The target is a DUF1018 domain-containing protein from Helicobacter.

Target sequence: MRTQQSMLCAIHTHPKYKLIKEAQAWEAWLEVRYGVDSCRFLNEAELLEVLDILDSKAPDRDYIQRKGGISAAQRAKIEAIMKQRGFGYKAKRRFITRQIGAYKPLWALDKTEASKIITGLQKITGER

Starting minibinder sequence: SEKDKLLNKIYDELKALIPETKENIKNDEFDKAKKNMARFEELLKMAKKLDLILYREFLPHFKVLRYELAAGIADYKRRIASGQ

Predicted starting complex, target first:
């Protein structure tokens, strides 16, 4: 089992990390995957996942299902209902803010927040 | 409002550009990816003036796509070199 300091060192010396950082994209790379802009906010399981992605031992995707984060099924359901209702950006922003108290893009939601949004969307569309 | 209609259009376009650009990179269609990145950047400049929340939602995606394009080009060059 690697320590946190050992994993951070391995990440920050990794050739792929250096390429992402050189492209001025490292913080963004973390943000779209984990909702944070620094590895200091990641727990040990998440740091191992980052290393696995950099080592090509795990798939590299824009969104990674975090423990307790929005599921692919929840995200697809929210998108489908919003599309069916003709939600534009302003309607989406207003609705999400009303349901969870702040606006977050879908990939940044946790399971509870996503469930609240789904329930709210189903109430205005008659539970489809 | 006219501003809200413009923001909705910018949002829809930015959202569509993400998977489209990723598909271009996957298929080694780098000229198409570059054109989409230029459009993405243009839309981000408009968003920055109109709605910082919209801008901040998509800026990380732009930075990641820019990296992915550079990485895709480098990978393509390695594949060509390994065929010699």
């Amino acid at each position: 089992m690697r320590t946190q300091q050992s994993m951070l060192c391995a990440i920050h010396t990794h050739p792929k990390y250096k390429l992402i950082k050189e492209a001025q994209a490292w913080e963004a790379w973390l943000e779209v995957r984990y909702g944070v802009d620094s590895c200091r906010f990641l727990n040990e399981a998440e740091l191992l996942e980052v290393l696995d992605i950099l080592d090509s031992k795990a798939p590299d995707r824009d969104y990674i299902q975090r423990k307790g984060g929005i599921s692919a099924a929840q995200r697809a359901k929210i998108e489908a209902i919003m599309k069916q209702r003709g939600f534009g950006y302003k309607a989406k922003r207003r609705f999400i803010t009303r349901q969870i108290g702040a606006y977050k893009p879908l990939w940044a939601l946790d399971k509870t927040e996503a469930s609240k949004i789904i329930t709210g969307l189903q109430k205005i569309t008659g539970e489809r | 409002s006219e501003k809200d209609k413009l923001l909705n259009k910018i949002y829809d376009e930015l959202k569509a550009l993400i998977p489209e650009t990723k598909e271009n990179i996957k298929n080694d269609e780098f000229d198409k990816a570059k054109k989409n990145m230029a459009r993405f950047e243009e839309l981000l400049k408009m968003a920055k003036k109109l709605d910082l929340i919209l801008y901040r939602e998509f800026l990380p995606h732009f930075k990641v796509l820019r990296y992915e394009l550079a990485a895709g080009i480098a990978d393509y060059k390695r594949r060509i070199a390994s065929g010699q």

Nothing here is measured: every structure and every effect on binding is a computed prediction.

## Design 1: p.Asp51Glu + p.Pro60Leu

The binder's loop residue Asp51 touches target Tyr89 and forms a salt bridge with Arg93, while Pro60, in helix 3, rests on target Ala28 and Glu31. The predicted effect of these mutations is much weaker binding. Leu60 adds a contact with target Trp107, but Glu51 loses the salt bridge, which may be the greater cost.

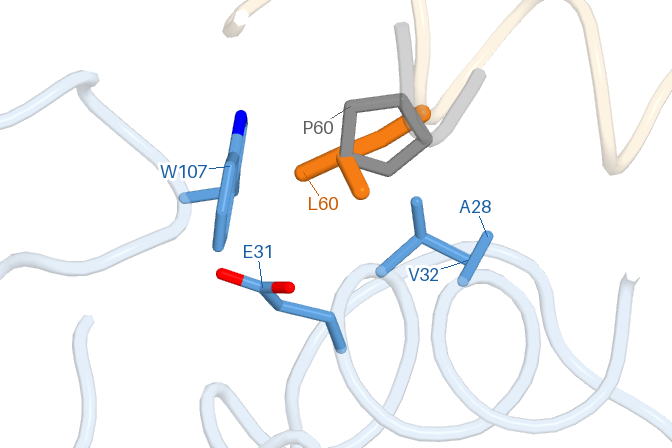
p.Pro60Leu near target Ala28, Glu31 and Trp107, with the old side chain gray, the new one orange and target residues blue. Each close-up shows one of several predicted models, with close polar atoms joined by dashes; some don't hold up in repeat predictions, and the text doesn't count them.

## Design 2: p.Leu7Tyr + p.Asn8Phe

In binder helix 1, Leu7 touches target Lys90, and Asn8 meets target Gly88 and hydrogen-bonds to the Tyr89 backbone. The modeled complex suggests little change in binding, so the start remains the working design. The binder shifts, with Tyr7 bonding to target Arg75 and Phe8 against target Ala72 and Ala73, perhaps an even trade.

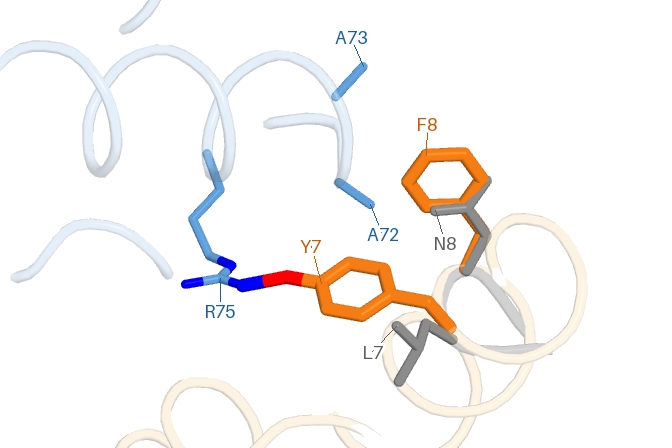
p.Leu7Tyr + p.Asn8Phe near target Ala72, Ala73 and Arg75, with the old binder overlaid on the new pose.

## Design 3: p.Tyr11Met + p.Glu57Gly

Binder Tyr11 contacts target Tyr89 and Lys92, and Glu57 contacts target Tyr103 and Pro105. In the prediction, this pair seems not to matter for binding and is set aside. Gly57 makes little contact, but a shifted pose puts Met11 on target Ser71 and Ala72, possibly compensating.

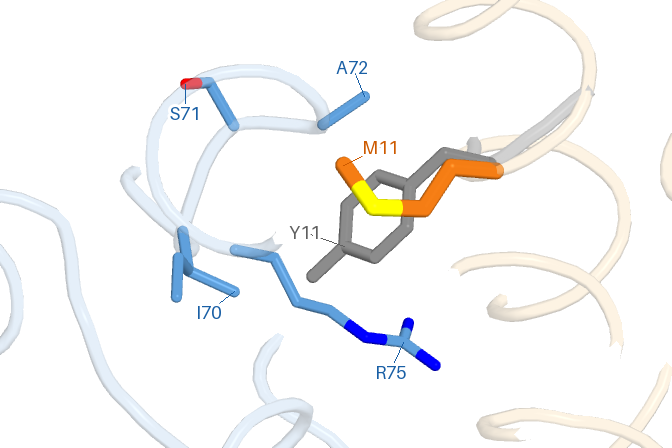
p.Tyr11Met near target Ser71 and Ala72, with binders overlaid.

## Design 4: p.Asn8Asp + p.Glu57Gln

Binder Asn8 hydrogen-bonds to the target's Tyr89 backbone, and Glu57 to its Tyr103. With these mutations, the binder is predicted to hold more tightly, and it becomes the working design. Asp8 bonds to the backbone of both target Tyr89 and Lys90, while Gln57 keeps the Tyr103 bond. Aspartate suits the exposed backbone NH groups at the start of a helix, a plausible explanation, though either mutation could be responsible.

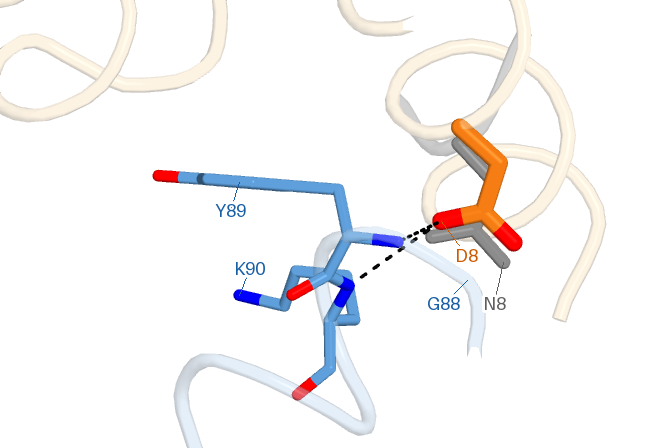
p.Asn8Asp beside target Gly88, Tyr89 and Lys90.

## Design 5: p.Asp51Glu + p.Leu54Val

Binder Asp51 and Leu54 both lie against target Tyr89, with Asp51 also bonding to it and to target Arg93. The expected effect is weaker binding. The pose moves, Glu51 has no stable partner, and Val54 only grazes target Ala72. Side-chain length probably matters around Tyr89.

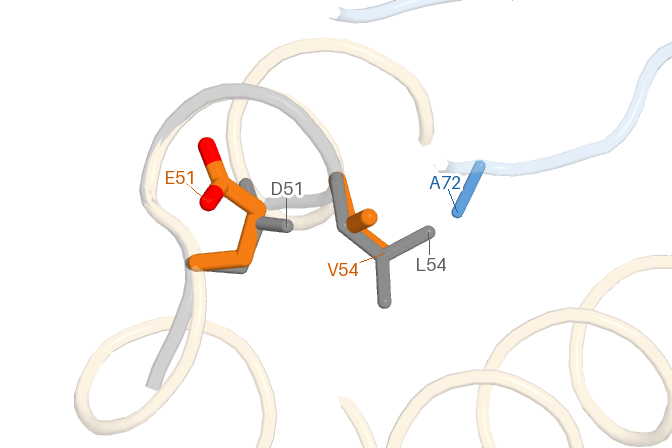
p.Asp51Glu + p.Leu54Val with target Ala72, with binders overlaid.

## Design 6: p.Tyr11Glu + p.Pro60Ala

Binder Tyr11 leans on target Tyr89, and Pro60 on target Ala28 and Glu31. The modeled complex suggests looser binding than in the working design. Ala60 keeps proline's partners, but Glu11 pairs with target Arg75 in a shifted pose. Helix 1 loses contacts with target Gly88 and Lys90, which the new salt bridge apparently cannot replace.

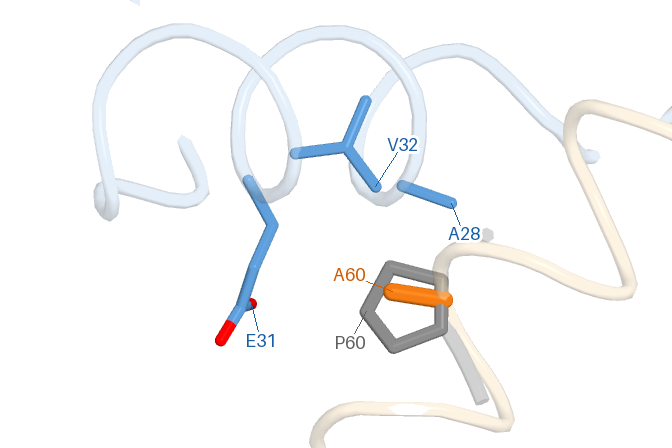
p.Pro60Ala near target Ala28, Glu31 and Val32, with binders overlaid.

## Design 7: p.Lys15Gln + p.Gln57Glu

Binder Lys15 sits near another positive charge, target Lys92, and Gln57 bonds to target Tyr103. This pair seems to hurt predicted binding. Gln15 removes the like-charge pairing, and Glu57 keeps the bond while adding packing against target Tyr103 and Pro105. Neither explains the decline, though binder Asp51 losing target Tyr89 might.

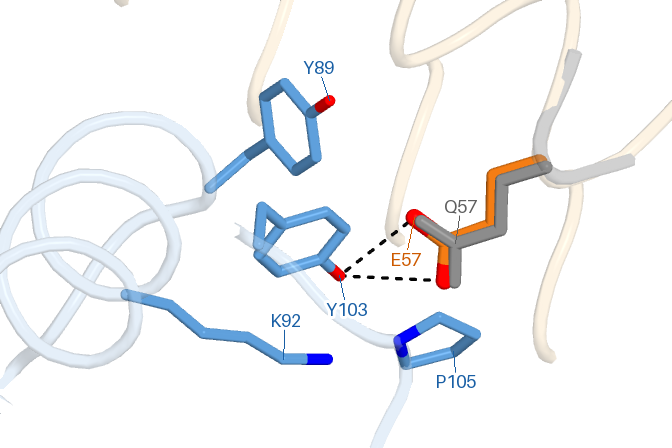
p.Gln57Glu near target Tyr103 and Pro105.

## Design 8: p.Asp8Glu + p.Asp51Glu

Binder Asp8 holds the target backbone at Tyr89 and Lys90, and Asp51 engages target Tyr89 and Arg93. Once both are lengthened, the binder is expected to be weaker. Glu8 only brushes Tyr89, and Glu51 has no lasting contact. Charge is unchanged, so geometry is the likely problem.

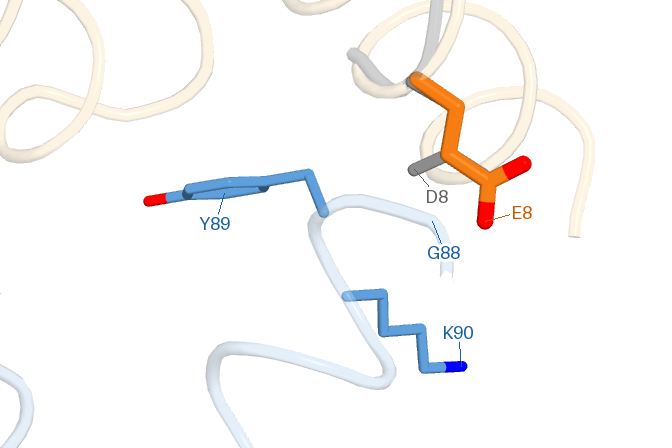
p.Asp8Glu beside target Gly88, Tyr89 and Lys90.

## Design 9: p.Asp51Asn + p.Ile53Ser

Binder Asp51 pairs with target Arg93, while Ile53 nestles against that arginine and target Tyr103. The computed result is weaker binding. The binder shifts, and neither new residue finds a steady partner. Removing both a charge and a nonpolar surface probably releases Arg93.

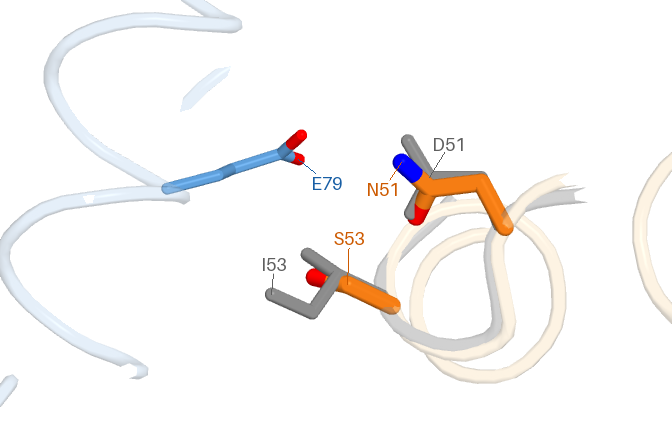
p.Asp51Asn + p.Ile53Ser with target Glu79, with binders overlaid.

## Design 10: p.Lys63Tyr + p.Val64Phe

In binder helix 3, Lys63 touches target Ala28, and Val64 fits against target Ala28, Trp29 and Val32. Modeling predicts much looser binding. No reliable pose emerges, so the new contacts are unknown. Two aromatic rings may be too bulky where the helices meet.

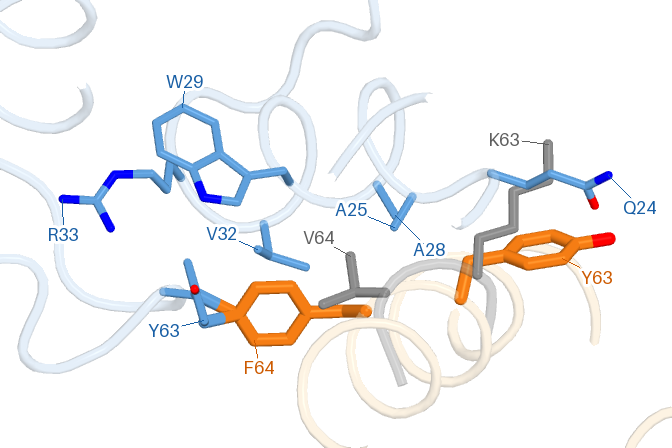
p.Lys63Tyr + p.Val64Phe with target Ala28, Trp29 and Val32.

## Design 11: p.Lys22Ala + p.Ile53Val

Binder Lys22 touches target Asp62, and Ile53 touches target Arg93 and Tyr103. The pair seems to make little difference to computed binding and is not kept. Ala22 loses its contact, but Val53 retains both partners, suggesting that a smaller branched side chain is enough there.

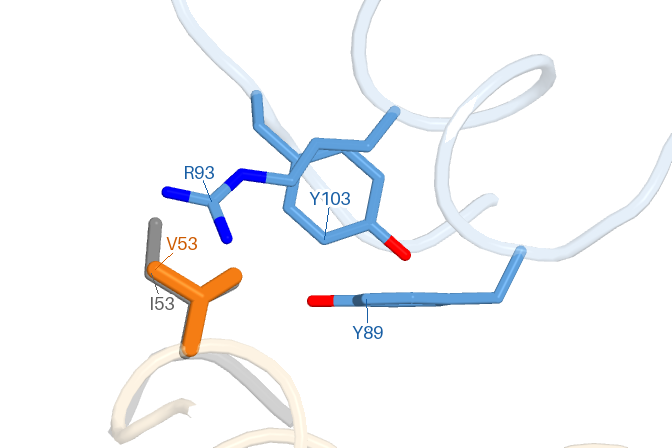
p.Ile53Val near target Tyr89, Arg93 and Tyr103.

## Design 12: p.Ile53Phe + p.Pro60Asn

Binder Ile53 rests on target Arg93 and Tyr103, and Pro60 on target Ala28 and Glu31. With both replaced, the binder becomes weaker in the model. Asn60 keeps the same neighbors, but Phe53 meets target Glu79 instead, and binder Gln57 loses its Tyr103 bond. The ring may not fit isoleucine's space.

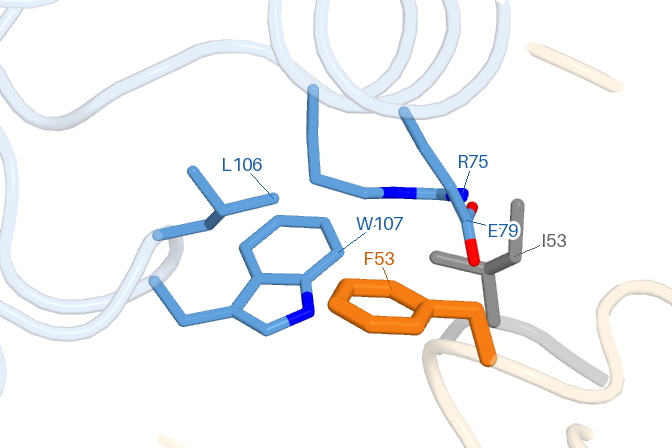
p.Ile53Phe near target Glu79 and Trp107, with binders overlaid.

## Design 13: p.Asp8Asn + p.Gln57Met

Binder Asp8 bonds to the target backbone, and Gln57 to target Tyr103. The expected effect is weaker binding. The pose changes, leaving both new residues without stable contacts. Methionine cannot reproduce glutamine's hydrogen bond, and neutral asparagine may hold the backbone less firmly.

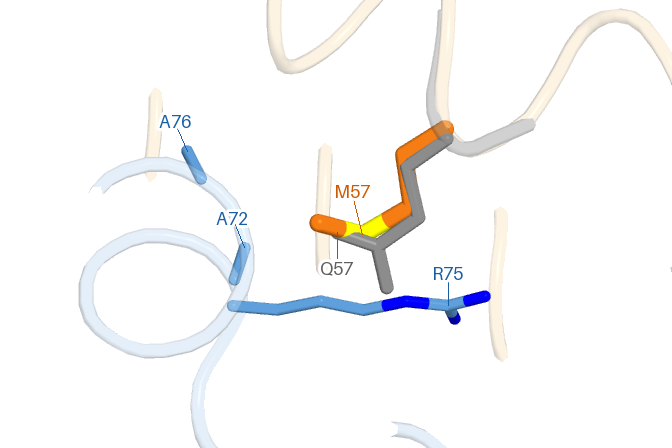
p.Gln57Met with target Ala72, Arg75 and Ala76, with binders overlaid.

## Design 14: p.Asp8Pro + p.Gln57Val

These mutations replace the same hydrogen-bonding partners of target Tyr89, Lys90 and Tyr103. The modeled complex points to far looser binding. In a shifted pose, Pro8 skims target Ala72 and Val57 meets target Arg75. Neither side chain can hydrogen-bond, and proline may also distort helix 1.

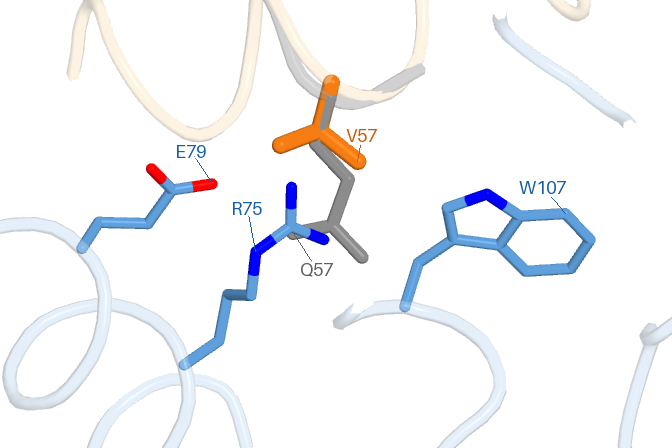
p.Gln57Val near target Arg75, Glu79 and Trp107, with binders overlaid.

## Design 15: p.Glu68Gln + p.Ile80Val

Binder Glu68 forms a salt bridge with target Arg33 but also sits near the negative target Asp60. Binder Ile80 has no steady target contact. The pair seems to help predicted binding and joins the working design. Gln68 only brushes those two residues, Val80 stays out of contact, and binder His61 gains target Tyr63. Relieving repulsion may outweigh losing the salt bridge, although Val80 could contribute indirectly.

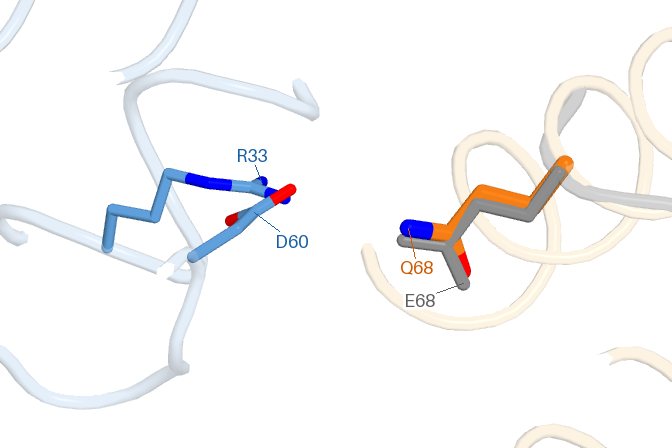
p.Glu68Gln near target Arg33 and Asp60.

## Design 16: p.Tyr11Trp + p.Gln57Glu

Binder Tyr11 touches target Tyr89, and Gln57 bonds to target Tyr103. Once mutated, the binder is predicted to be much weaker. Yet Trp11 adds target Gly88 and Lys92, and Glu57 gains a salt bridge to Lys92 and a bond to Tyr89. These gains do not explain the result, but binder Asp8 loses its backbone bond to target Lys90, which may contribute.

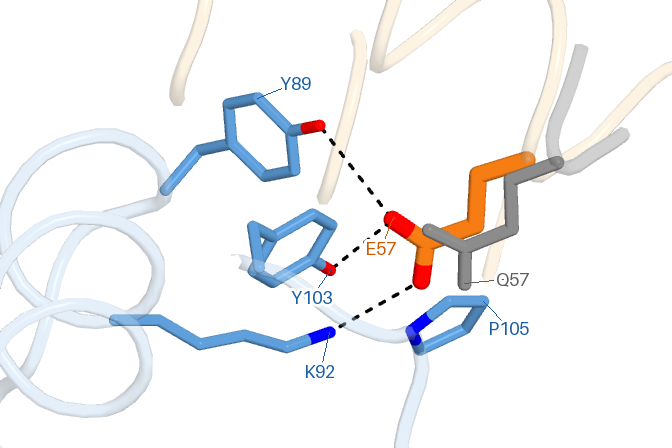
p.Gln57Glu among target Tyr89, Lys92, Tyr103 and Pro105.

## Design 17: p.Lys22Met + p.Tyr67Phe

Binder Lys22 now forms a salt bridge with target Asp62, and Tyr67 covers target Leu19, Ile20 and Ala23. The predicted effect is far weaker binding. Phe67 keeps those contacts, while Met22 loses the bridge. Since removing Lys22 is tolerated in design 11, tyrosine's hydroxyl may matter, but the backgrounds differ and the contacts leave the cause open.

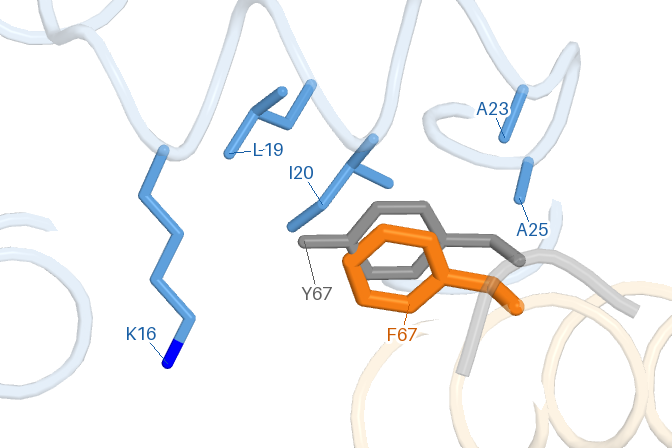
p.Tyr67Phe near target Leu19, Ile20 and Ala23.

## What this target wants

The best design carries p.Asn8Asp + p.Glu57Gln + p.Glu68Gln + p.Ile80Val. Its interface is confidently modeled, and it is predicted to bind far better than the start.

Final sequence: SEKDKLLDKIYDELKALIPETKENIKNDEFDKAKKNMARFEELLKMAKKLDLILYRQFLPHFKVLRYQLAAGIADYKRRVASGQ

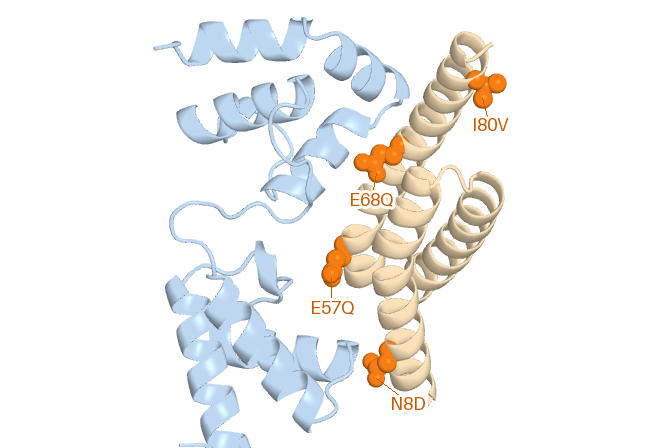
The final complex, with the target pale blue, the binder pale orange and the changed side chains as orange spheres.

The predictions favor short, acidic side chains at binder positions 8 and 51: one aspartate for the target backbone at Tyr89 and Lys90, another for target Tyr89 and Arg93. Nearby, they favor Tyr11 and Leu54 against target Tyr89, isoleucine or valine at 53, and glutamine at 57 for target Tyr103.

Further along helix 3, compact Pro60 and Val64 fit the target surface around Ala28, Tyr67 covers a nonpolar patch, and neutral Gln68 suits a spot of mixed charge. Because the mutations come in pairs, each preference is an inference.

The models argue against lengthening either aspartate, putting proline at 8, or placing aromatic rings at 53 or at 63 and 64 together. They also discourage chasing extra contacts at the expense of the hydrogen bonds around target Tyr89.